Client: The target is coenzyme PQQ synthesis protein D (PqqD) from Bacteroidota: MKIREEFKVREMAGEHVIVMPGRGGAADMTRIVSLNPSSMYLWEKLRGREFTAADAALLLTERYEVDADTARKDAGRWIASLAECGIVEE

The starting nanobody, numbered sequentially along its chain, is: EVQLVESGGGLVKPGGSLRLSCAASGFTFSDYVMAWFRQAPGKEREFVSAILRRGGILYVDSVKGRFTISRDNAKNSLYLQMNSLRAEDTAVYYCAAQKNDISFEPPKEYWGQGTLVTVSS

Backbone model:
Amino acid sequence: MKIREEFKVREMAGEHVIVMPGRGGAADMTRIVSLNPSSMYLWEKLRGREFTAADAALLLTERYEVDADTARKDAGRWIASLAECGIVEE
Amino acid sequence: EVQLVESGGGLVKPGGSLRLSCAASGFTFSDYVMAWFRQAPGKEREFVSAILRRGGILYVDSVKGRFTISRDNAKNSLYLQMNSLRAEDTAVYYCAAQKNDISFEPPKEYWGQGTLVTVSS
Repeated sequence: MKIREEFKVREMAGEHVIVMPGRGGAADMTRIVSLNPSSMYLWEKLRGREFTAADAALLLTERYEVDADTARKDAGRWIASLAECGIVEE
Repeated sequence: EVQLVESGGGLVKPGGSLRLSCAASGFTFSDYVMAWFRQAPGKEREFVSAILRRGGILYVDSVKGRFTISRDNAKNSLYLQMNSLRAEDTAVYYCAAQKNDISFEPPKEYWGQGTLVTVSS
């Protein structure tokens, strides 16, 4: 899977957000989506490349004190959140 | 029970002003991004403005310089000052509260019932 290149993270008043662009597609494209520090870490490491849930889980274990099973669950939920917003492509 | 209640809509001539208010209850107001959306007859709902939790502000280009969003966390209230109104601003205006973190928690989104703004000669 890959992060769609049209989505940009903006830093505004100390928050990181994606403004879902304009036109009310099939997803809720009218939302302001926030990324916390761990989401920003994964975003910066994975943008511009193909990746799997296992790649994201490994990155979490490299940065944080988290076991492999927890990292796998967290990576899966992170990807699910991106997919619900229409931010990732297969 | 979450409530968002808009008020301040009405009929105004082109070039006029209105101030919209949104009273919020049933959630921690300061944890949410607050936004205004509008829906003109026969059109899809469109984004107007948002104010982030730490005060970052966004506007759609068509309202920049004419509309001012603000929030008062002590009063659980969101505002939209609309100046230099045009016929194209005619719409139902909706207050929205969003907590859409890319995180391990489900997103939360609440909507008001809307308030009608009509800009007409």

Consultant: All structures and binding outcomes discussed here are computed predictions, not measurements.

Client: What happens when the nanobody takes L52R, N100Y and F104H together?

Consultant: Predicted binding is reduced. In the starting binder, Leu52 in CDR2 rests against target Met12, Glu15 and Val17. In CDR3, Asn100 meets target Val33 and Ser34, while Phe104 lies against target Asp74 and Arg77. The variant cannot be placed reliably. Putting a charge beside methionine and valine may be costly, but no single mutation can be blamed.

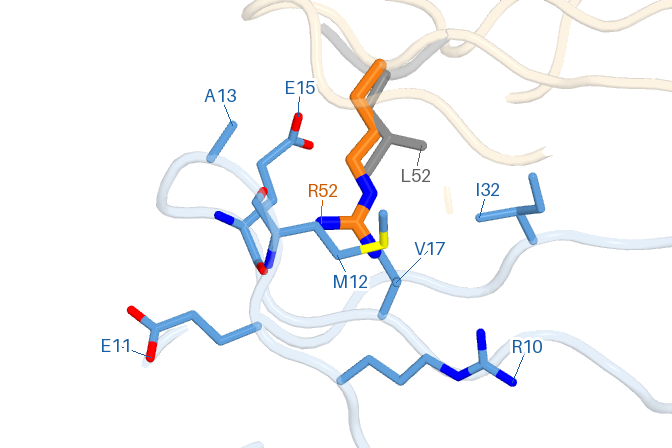
L52R laid onto the earlier pose near target Met12, Glu15 and Val17, with the old side chain gray, the new one orange and target residues blue. Only one of the repeated predictions is pictured each time, with dashes for its possible hydrogen bonds; the text goes by what most predictions agree on, which may be fewer bonds.

Client: How about R54G, L58F and K108E?

Consultant: That variant is predicted to bind worse than the start. Binder Arg54 and Leu58, both in CDR2, originally touch target Glu15 and Met12 respectively, whereas Lys108 in CDR3 has no steady partner. No dependable arrangement emerges afterward, so the cause stays open.

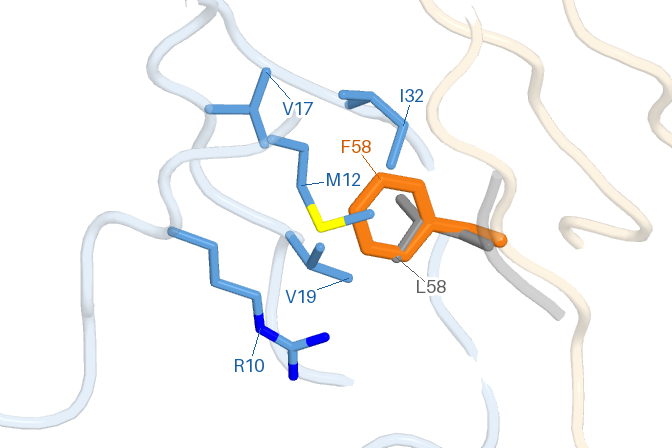
L58F beside target Met12, Val19 and Ile32.

Client: And L52Y alone?

Consultant: The calculation disfavors it, and the start remains the incumbent. The tyrosine's contacts are uncertain. Leucine's spot against target Met12, Glu15 and Val17 may not accommodate a larger, more polar side chain, which would also fit the arginine variant.

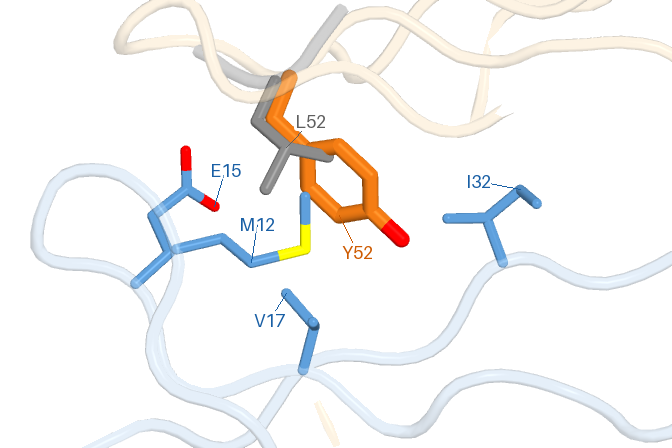
L52Y among target Met12, Glu15, Val17 and Ile32.

Client: What do V33I, R54G and I57T do?

Consultant: Predicted binding is essentially unchanged, so they are not kept. In CDR1, binder Val33 sits against target Ile32, which its replacement only grazes. Gly54 gives up packing against target Glu15 but retains the backbone hydrogen bond, which needs no side chain. Position 57 in CDR2 hardly reaches target Met12 either way, and binder Asn100 loses its packing against target Val33.

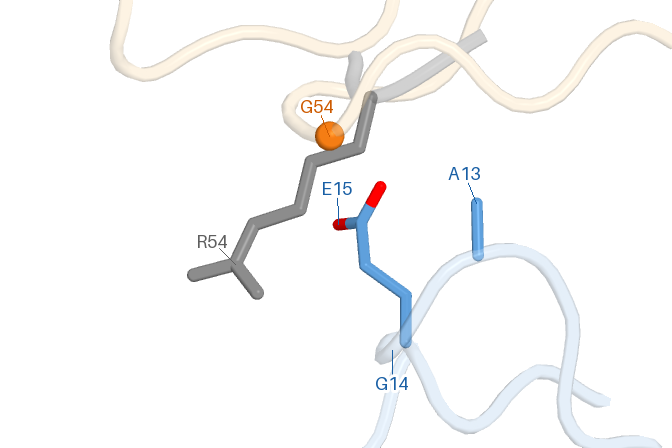
R54G next to target Ala13, Gly14 and Glu15.

Client: What does N100I give?

Consultant: Predicted binding is greatly improved, and this becomes the incumbent. Ile100 preserves the backbone-to-backbone hydrogen bond with target Ser34 and lies against target Arg31 as well as Val33. Isoleucine is nonpolar and branches at its beta carbon, so it plausibly suits an extended backbone running along this target strand. Elsewhere, binder Glu109 gains a salt bridge to target Arg31, and binder Arg45 and Trp111 reach target Met29.

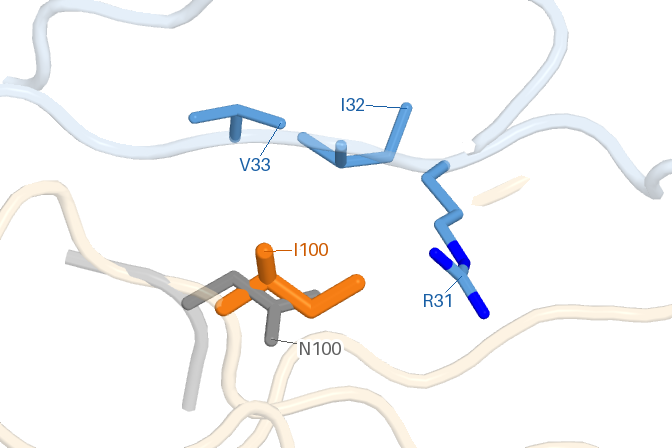
N100I alongside target Arg31, Ile32 and Val33.

Client: How does I100L compare with that?

Consultant: It is predicted to bind worse, so isoleucine stays. Leu100 keeps the same partners and adds target Ile32, as does binder Leu58, but the salt bridge from binder Glu109 to target Arg31 disappears. Leucine branches farther from the backbone, suggesting that shape matters here along with hydrophobicity. Touching more residues need not mean a better fit.

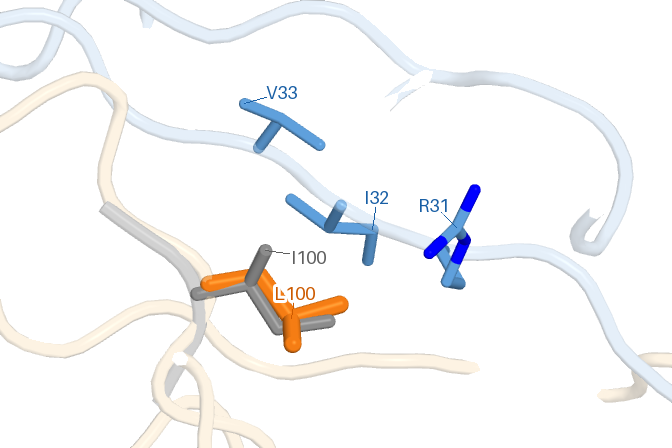
I100L with target Arg31, Ile32 and Val33.

Client: What about L58Y, I100D and D101L?

Consultant: Predicted binding is sharply reduced, with no trustworthy placement. In the incumbent, Leu58 touches target Met12, Ile100 covers target Arg31 and Val33, and Asp101 only brushes target Ser34. Exchanging Ile100 for a short, charged side chain is a likely contributor, though the other mutations may share the blame.

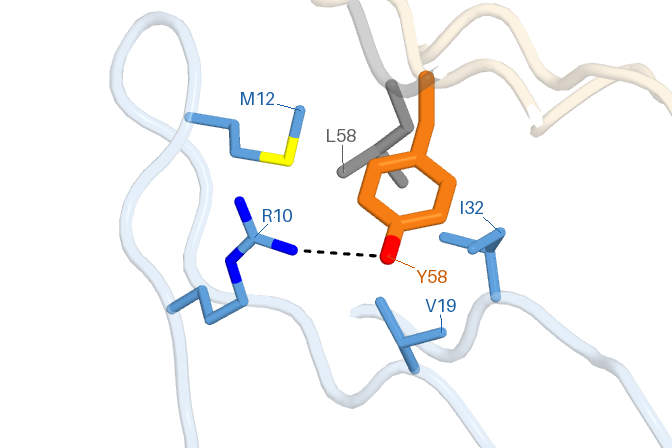
L58Y near target Arg10, Met12, Val19 and Ile32.

Client: And the combination of R53K, F104N and E109D?

Consultant: It is strongly disfavored by the calculation. Binder Arg53 in CDR2 normally makes a salt bridge and a backbone hydrogen bond with target Glu15, plus a hydrogen bond to target Ser34. Phe104 leans on target Arg77, and Glu109 pairs with target Arg31. Lysine and aspartate preserve charge but alter reach and bonding geometry. That could matter, but without a credible complex the three effects remain unresolved.

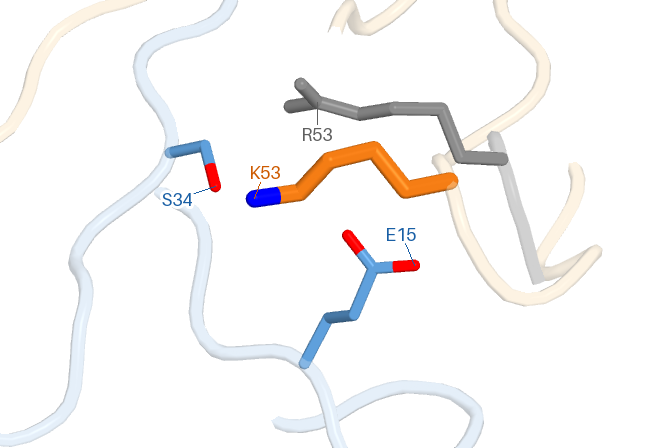
R53K with target Glu15 and Ser34.

Client: What comes of G55A?

Consultant: Predicted binding stays about level, and the incumbent stands. This CDR2 position only skims target Ala13 with either residue, so the added methyl group seems to have little to do. Binder Ile102 picks up packing against target Ser39 without evident benefit.

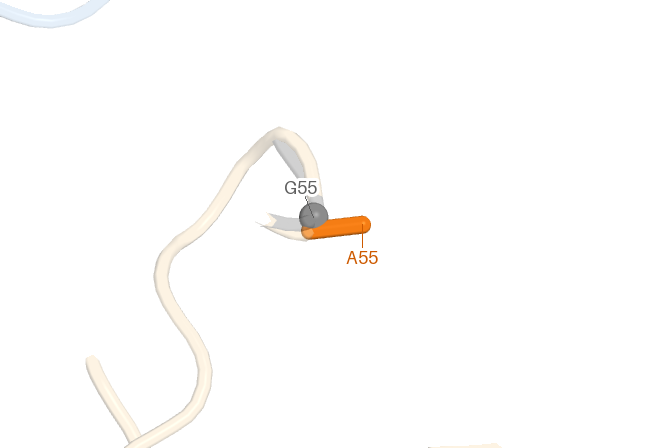
G55A, with no target residue close enough to be drawn.

Client: And S103G?

Consultant: This CDR3 mutation is predicted to boost binding and is carried forward. The hydrogen bond to Ser81 on a target helix comes from the binder's backbone, so it survives. Neighboring binder Phe104 shifts from target Arg77 to Asn36. Glycine's backbone freedom may let the loop settle more comfortably.

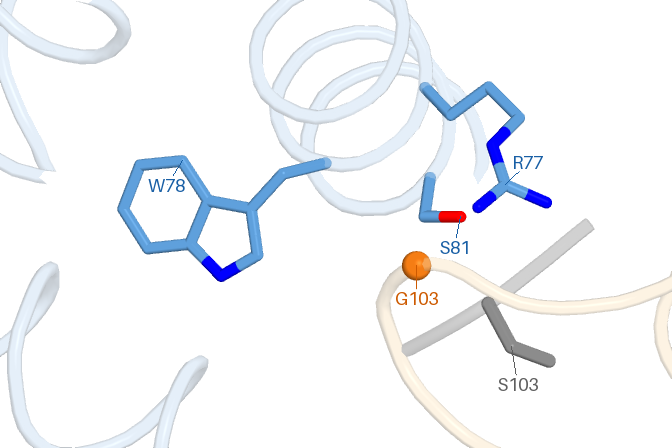
S103G beside target Arg77, Trp78 and Ser81.

Client: How do R54G, I100N and P107L fare?

Consultant: The variant is predicted to bind far worse. Asn100 makes a hydrogen bond to the backbone of target Ile32 but no longer covers target Arg31. In CDR3, Pro107 rests on target Glu84, whereas Leu107 merely brushes target Arg31. Gly54 retains only its backbone bond to target Glu15. Given the effect of N100I alone, undoing it probably explains much of the drop.

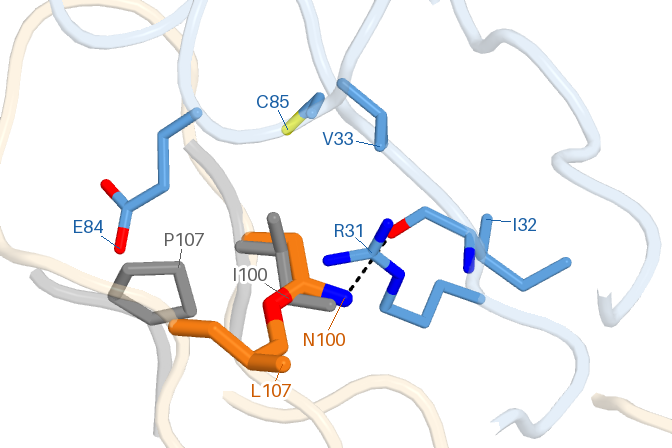
I100N and P107L with target Arg31, Ile32, Val33 and Glu84.

Client: What about Q98H by itself?

Consultant: It is predicted to diminish binding severely. Gln98 in CDR3 forms hydrogen bonds to the backbone of target Thr30 and Ile32 while lying against Arg31 between them. The histidine variant has no reliable bound geometry. A rigid ring may be a poor substitute for glutamine's flexible arm and amide.

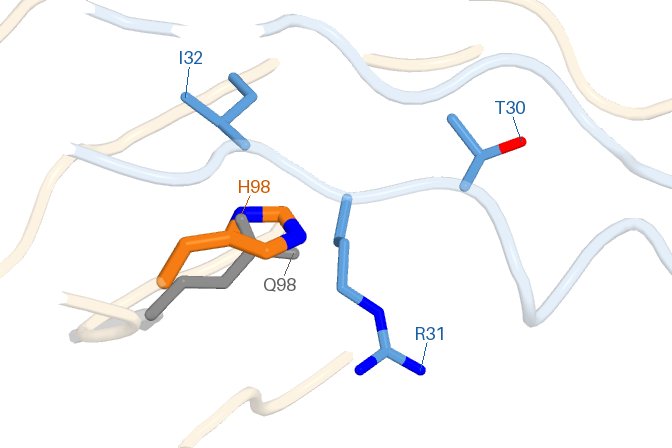
Q98H near target Thr30, Arg31 and Ile32.

Client: Where does a variant with A50D, G103L and E109R land?

Consultant: Predicted binding is greatly reduced, and the incumbent is retained. Beforehand, Ala50 in CDR2 just reaches target Ile32, binder Gly103 bonds through its backbone to target Ser81, and binder Glu109 lies against target Arg31. The new contacts cannot be assigned with confidence. Each mutation has a plausible cost: an acid beside a hydrophobic residue, extra bulk against the helix, and one arginine facing another. Their shares cannot be separated.

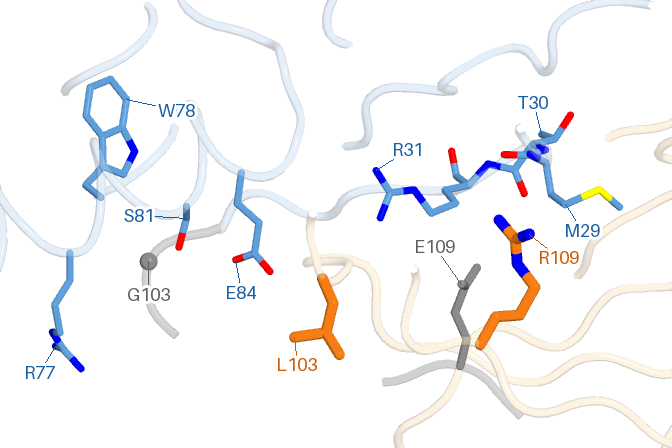
G103L and E109R laid onto the earlier pose near target Arg31, Arg77, Trp78 and Ser81.

Client: What is the effect of R54M?

Consultant: Predicted binding is effectively the same, so arginine stays. Met54 loses the hydrogen bond to the backbone of target Gly14 but retains both packing and a backbone bond with target Glu15. Positive charge therefore looks dispensable here, despite the nearby acid.

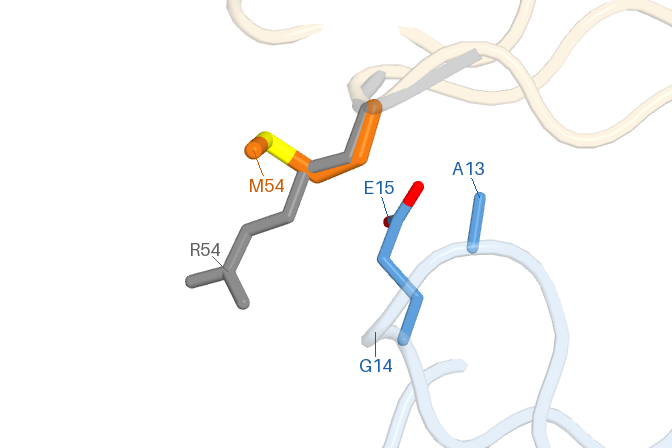
R54M beside target Ala13, Gly14 and Glu15.

Client: And if binder position 98 takes Q98E?

Consultant: The calculation disfavors it, and glutamine is kept. Glu98 still lies against target Arg31 and bonds to the backbone of target Ile32, but the bond to target Thr30 is gone. Glutamate has nearly the same shape as glutamine, yet its charged form cannot donate a hydrogen bond. This stretch of target backbone seems to prefer an amide, which can both donate and accept, and no salt bridge to target Arg31 appears in compensation.

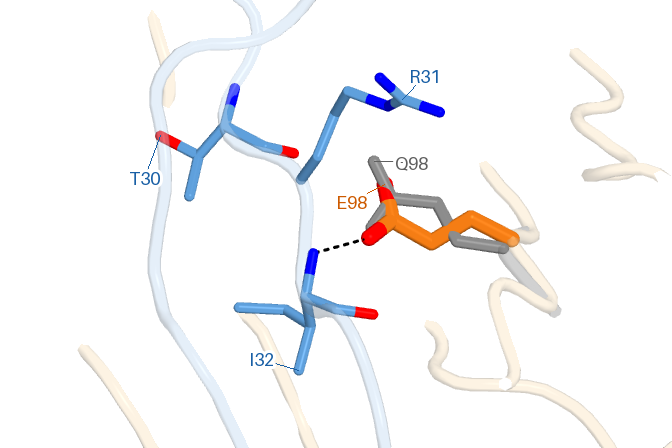
Q98E alongside target Thr30, Arg31 and Ile32.

Client: What do V33I, I57T and F104Q give together?

Consultant: The variant is predicted to bind better and becomes the incumbent with all three mutations. Binder Ile33 rests on target Ile32 just as valine does, and Thr57 remains at the fringe of target Met12. Where Phe104 presses against target Asn36, Gln104 only skims target Asn36, Arg77 and Ser81. A polar side chain may suit these polar surroundings, but the contacts offer no clear explanation. The earlier variant carrying V33I and I57T also has R54G and a different CDR3, so it cannot single out F104Q as the cause.

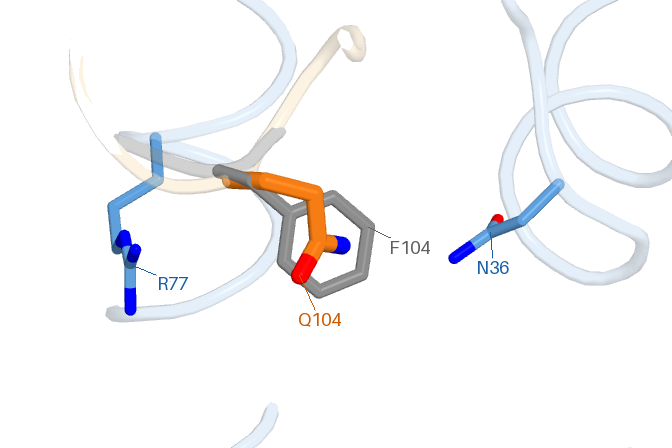
F104Q near target Asn36 and Arg77.

Client: How about R54N, I102A and Q104E?

Consultant: Together they are predicted to diminish binding sharply. Ile102 in CDR3 nestles among target Val33, Leu35, Trp78, Ser81 and Leu82, a largely hydrophobic pocket between strand and helix. Ala102 keeps the backbone bond to target Ser34 but reaches only Leu82 in that pocket. Binder Asn54 trades target Gly14 and Glu15 for Ala13, and binder Glu104 gains a hydrogen bond to target Asn36. An underfilled pocket is a plausible cause, though the lost backbone bond to target Glu15 or the added charge could also contribute.

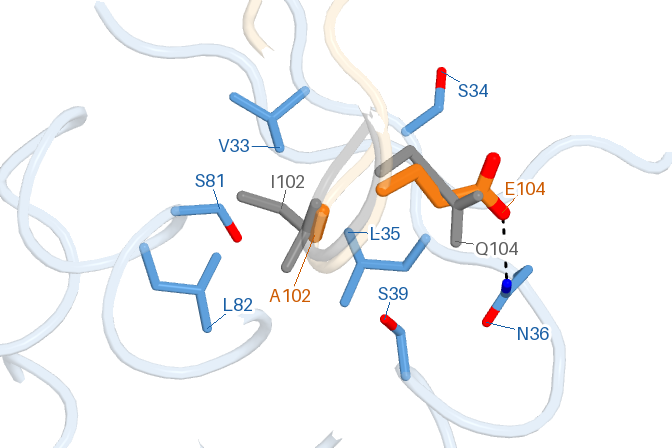
I102A and Q104E with target Val33, Leu35, Asn36, Ser81 and Leu82.

Client: What does Q98H do on this incumbent?

Consultant: Again it is predicted to bind far worse. Here His98 does form hydrogen bonds to the backbone of target Thr30 and Ile32, as glutamine does, and it adds packing against target Arg31. Meanwhile, binder Phe47 in the framework moves from target Thr30 to Ile32, and binder Leu58 loses its contact with target Ile32. The ring may disturb the surrounding fit, although histidine's own contacts do not account for so large a drop.

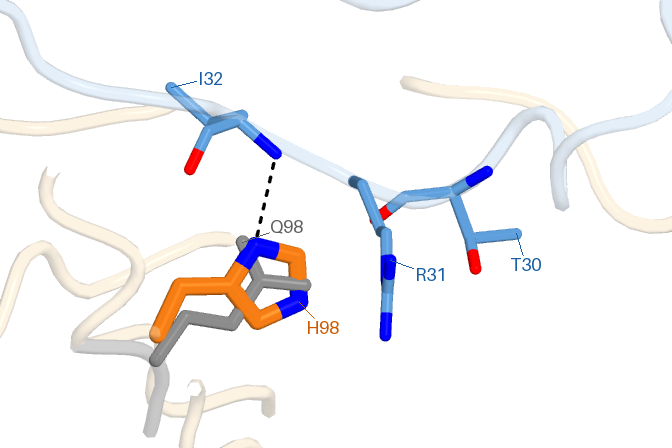
Q98H beside target Thr30, Arg31 and Ile32.

Client: Which design comes out best overall?

Consultant: It is the incumbent carrying V33I, I57T, N100I, S103G and F104Q. It is predicted to bind far better than the start, and its interface is modelled with confidence. Its sequence is: EVQLVESGGGLVKPGGSLRLSCAASGFTFSDYIMAWFRQAPGKEREFVSAILRRGGTLYVDSVKGRFTISRDNAKNSLYLQMNSLRAEDTAVYYCAAQKIDIGQEPPKEYWGQGTLVTVSS

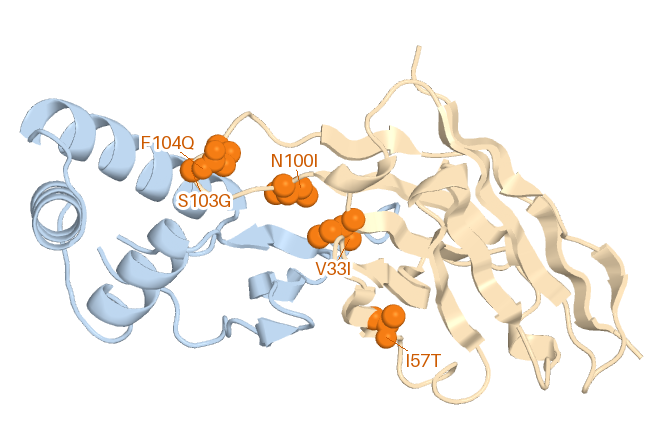
The whole final complex, with the target pale blue, the binder pale orange and the side chains that differ from the start as orange spheres.

Client: What does this target want from a binder?

Consultant: The predictions favor a CDR3 that follows the target from Thr30 to Leu35, bonding to its backbone while covering its side chains. That means glutamine at binder position 98 and isoleucine at 100, the two CDR3 choices best supported by single mutations. Ile102 fills the pocket by target Trp78 and Leu82, though its contribution is never isolated. Glycine is favored over serine at 103, beside the target helix, and position 104 needs no aromatic ring.

In CDR2, the favored design keeps leucines at 52 and 58 against target Met12, with Arg53 bridging target Glu15 and Ser34. Position 54 appears to work mainly through its backbone, while 55 and 57 seem to tolerate modest changes. Ile33 in CDR1 covers target Ile32, and framework residues Phe37, Glu44, Arg45 and Phe47 meet the target loop from Gly25 to Thr30.

The calculation disfavors histidine or glutamate at binder position 98, asparagine or even leucine at 100, and tyrosine at 52. With less certainty, since the evidence comes from combined mutations, it also argues against aromatic rings at 58, replacing Arg53, shrinking Ile102, adding bulk at 103, and placing new charges against the target's hydrophobic side chains.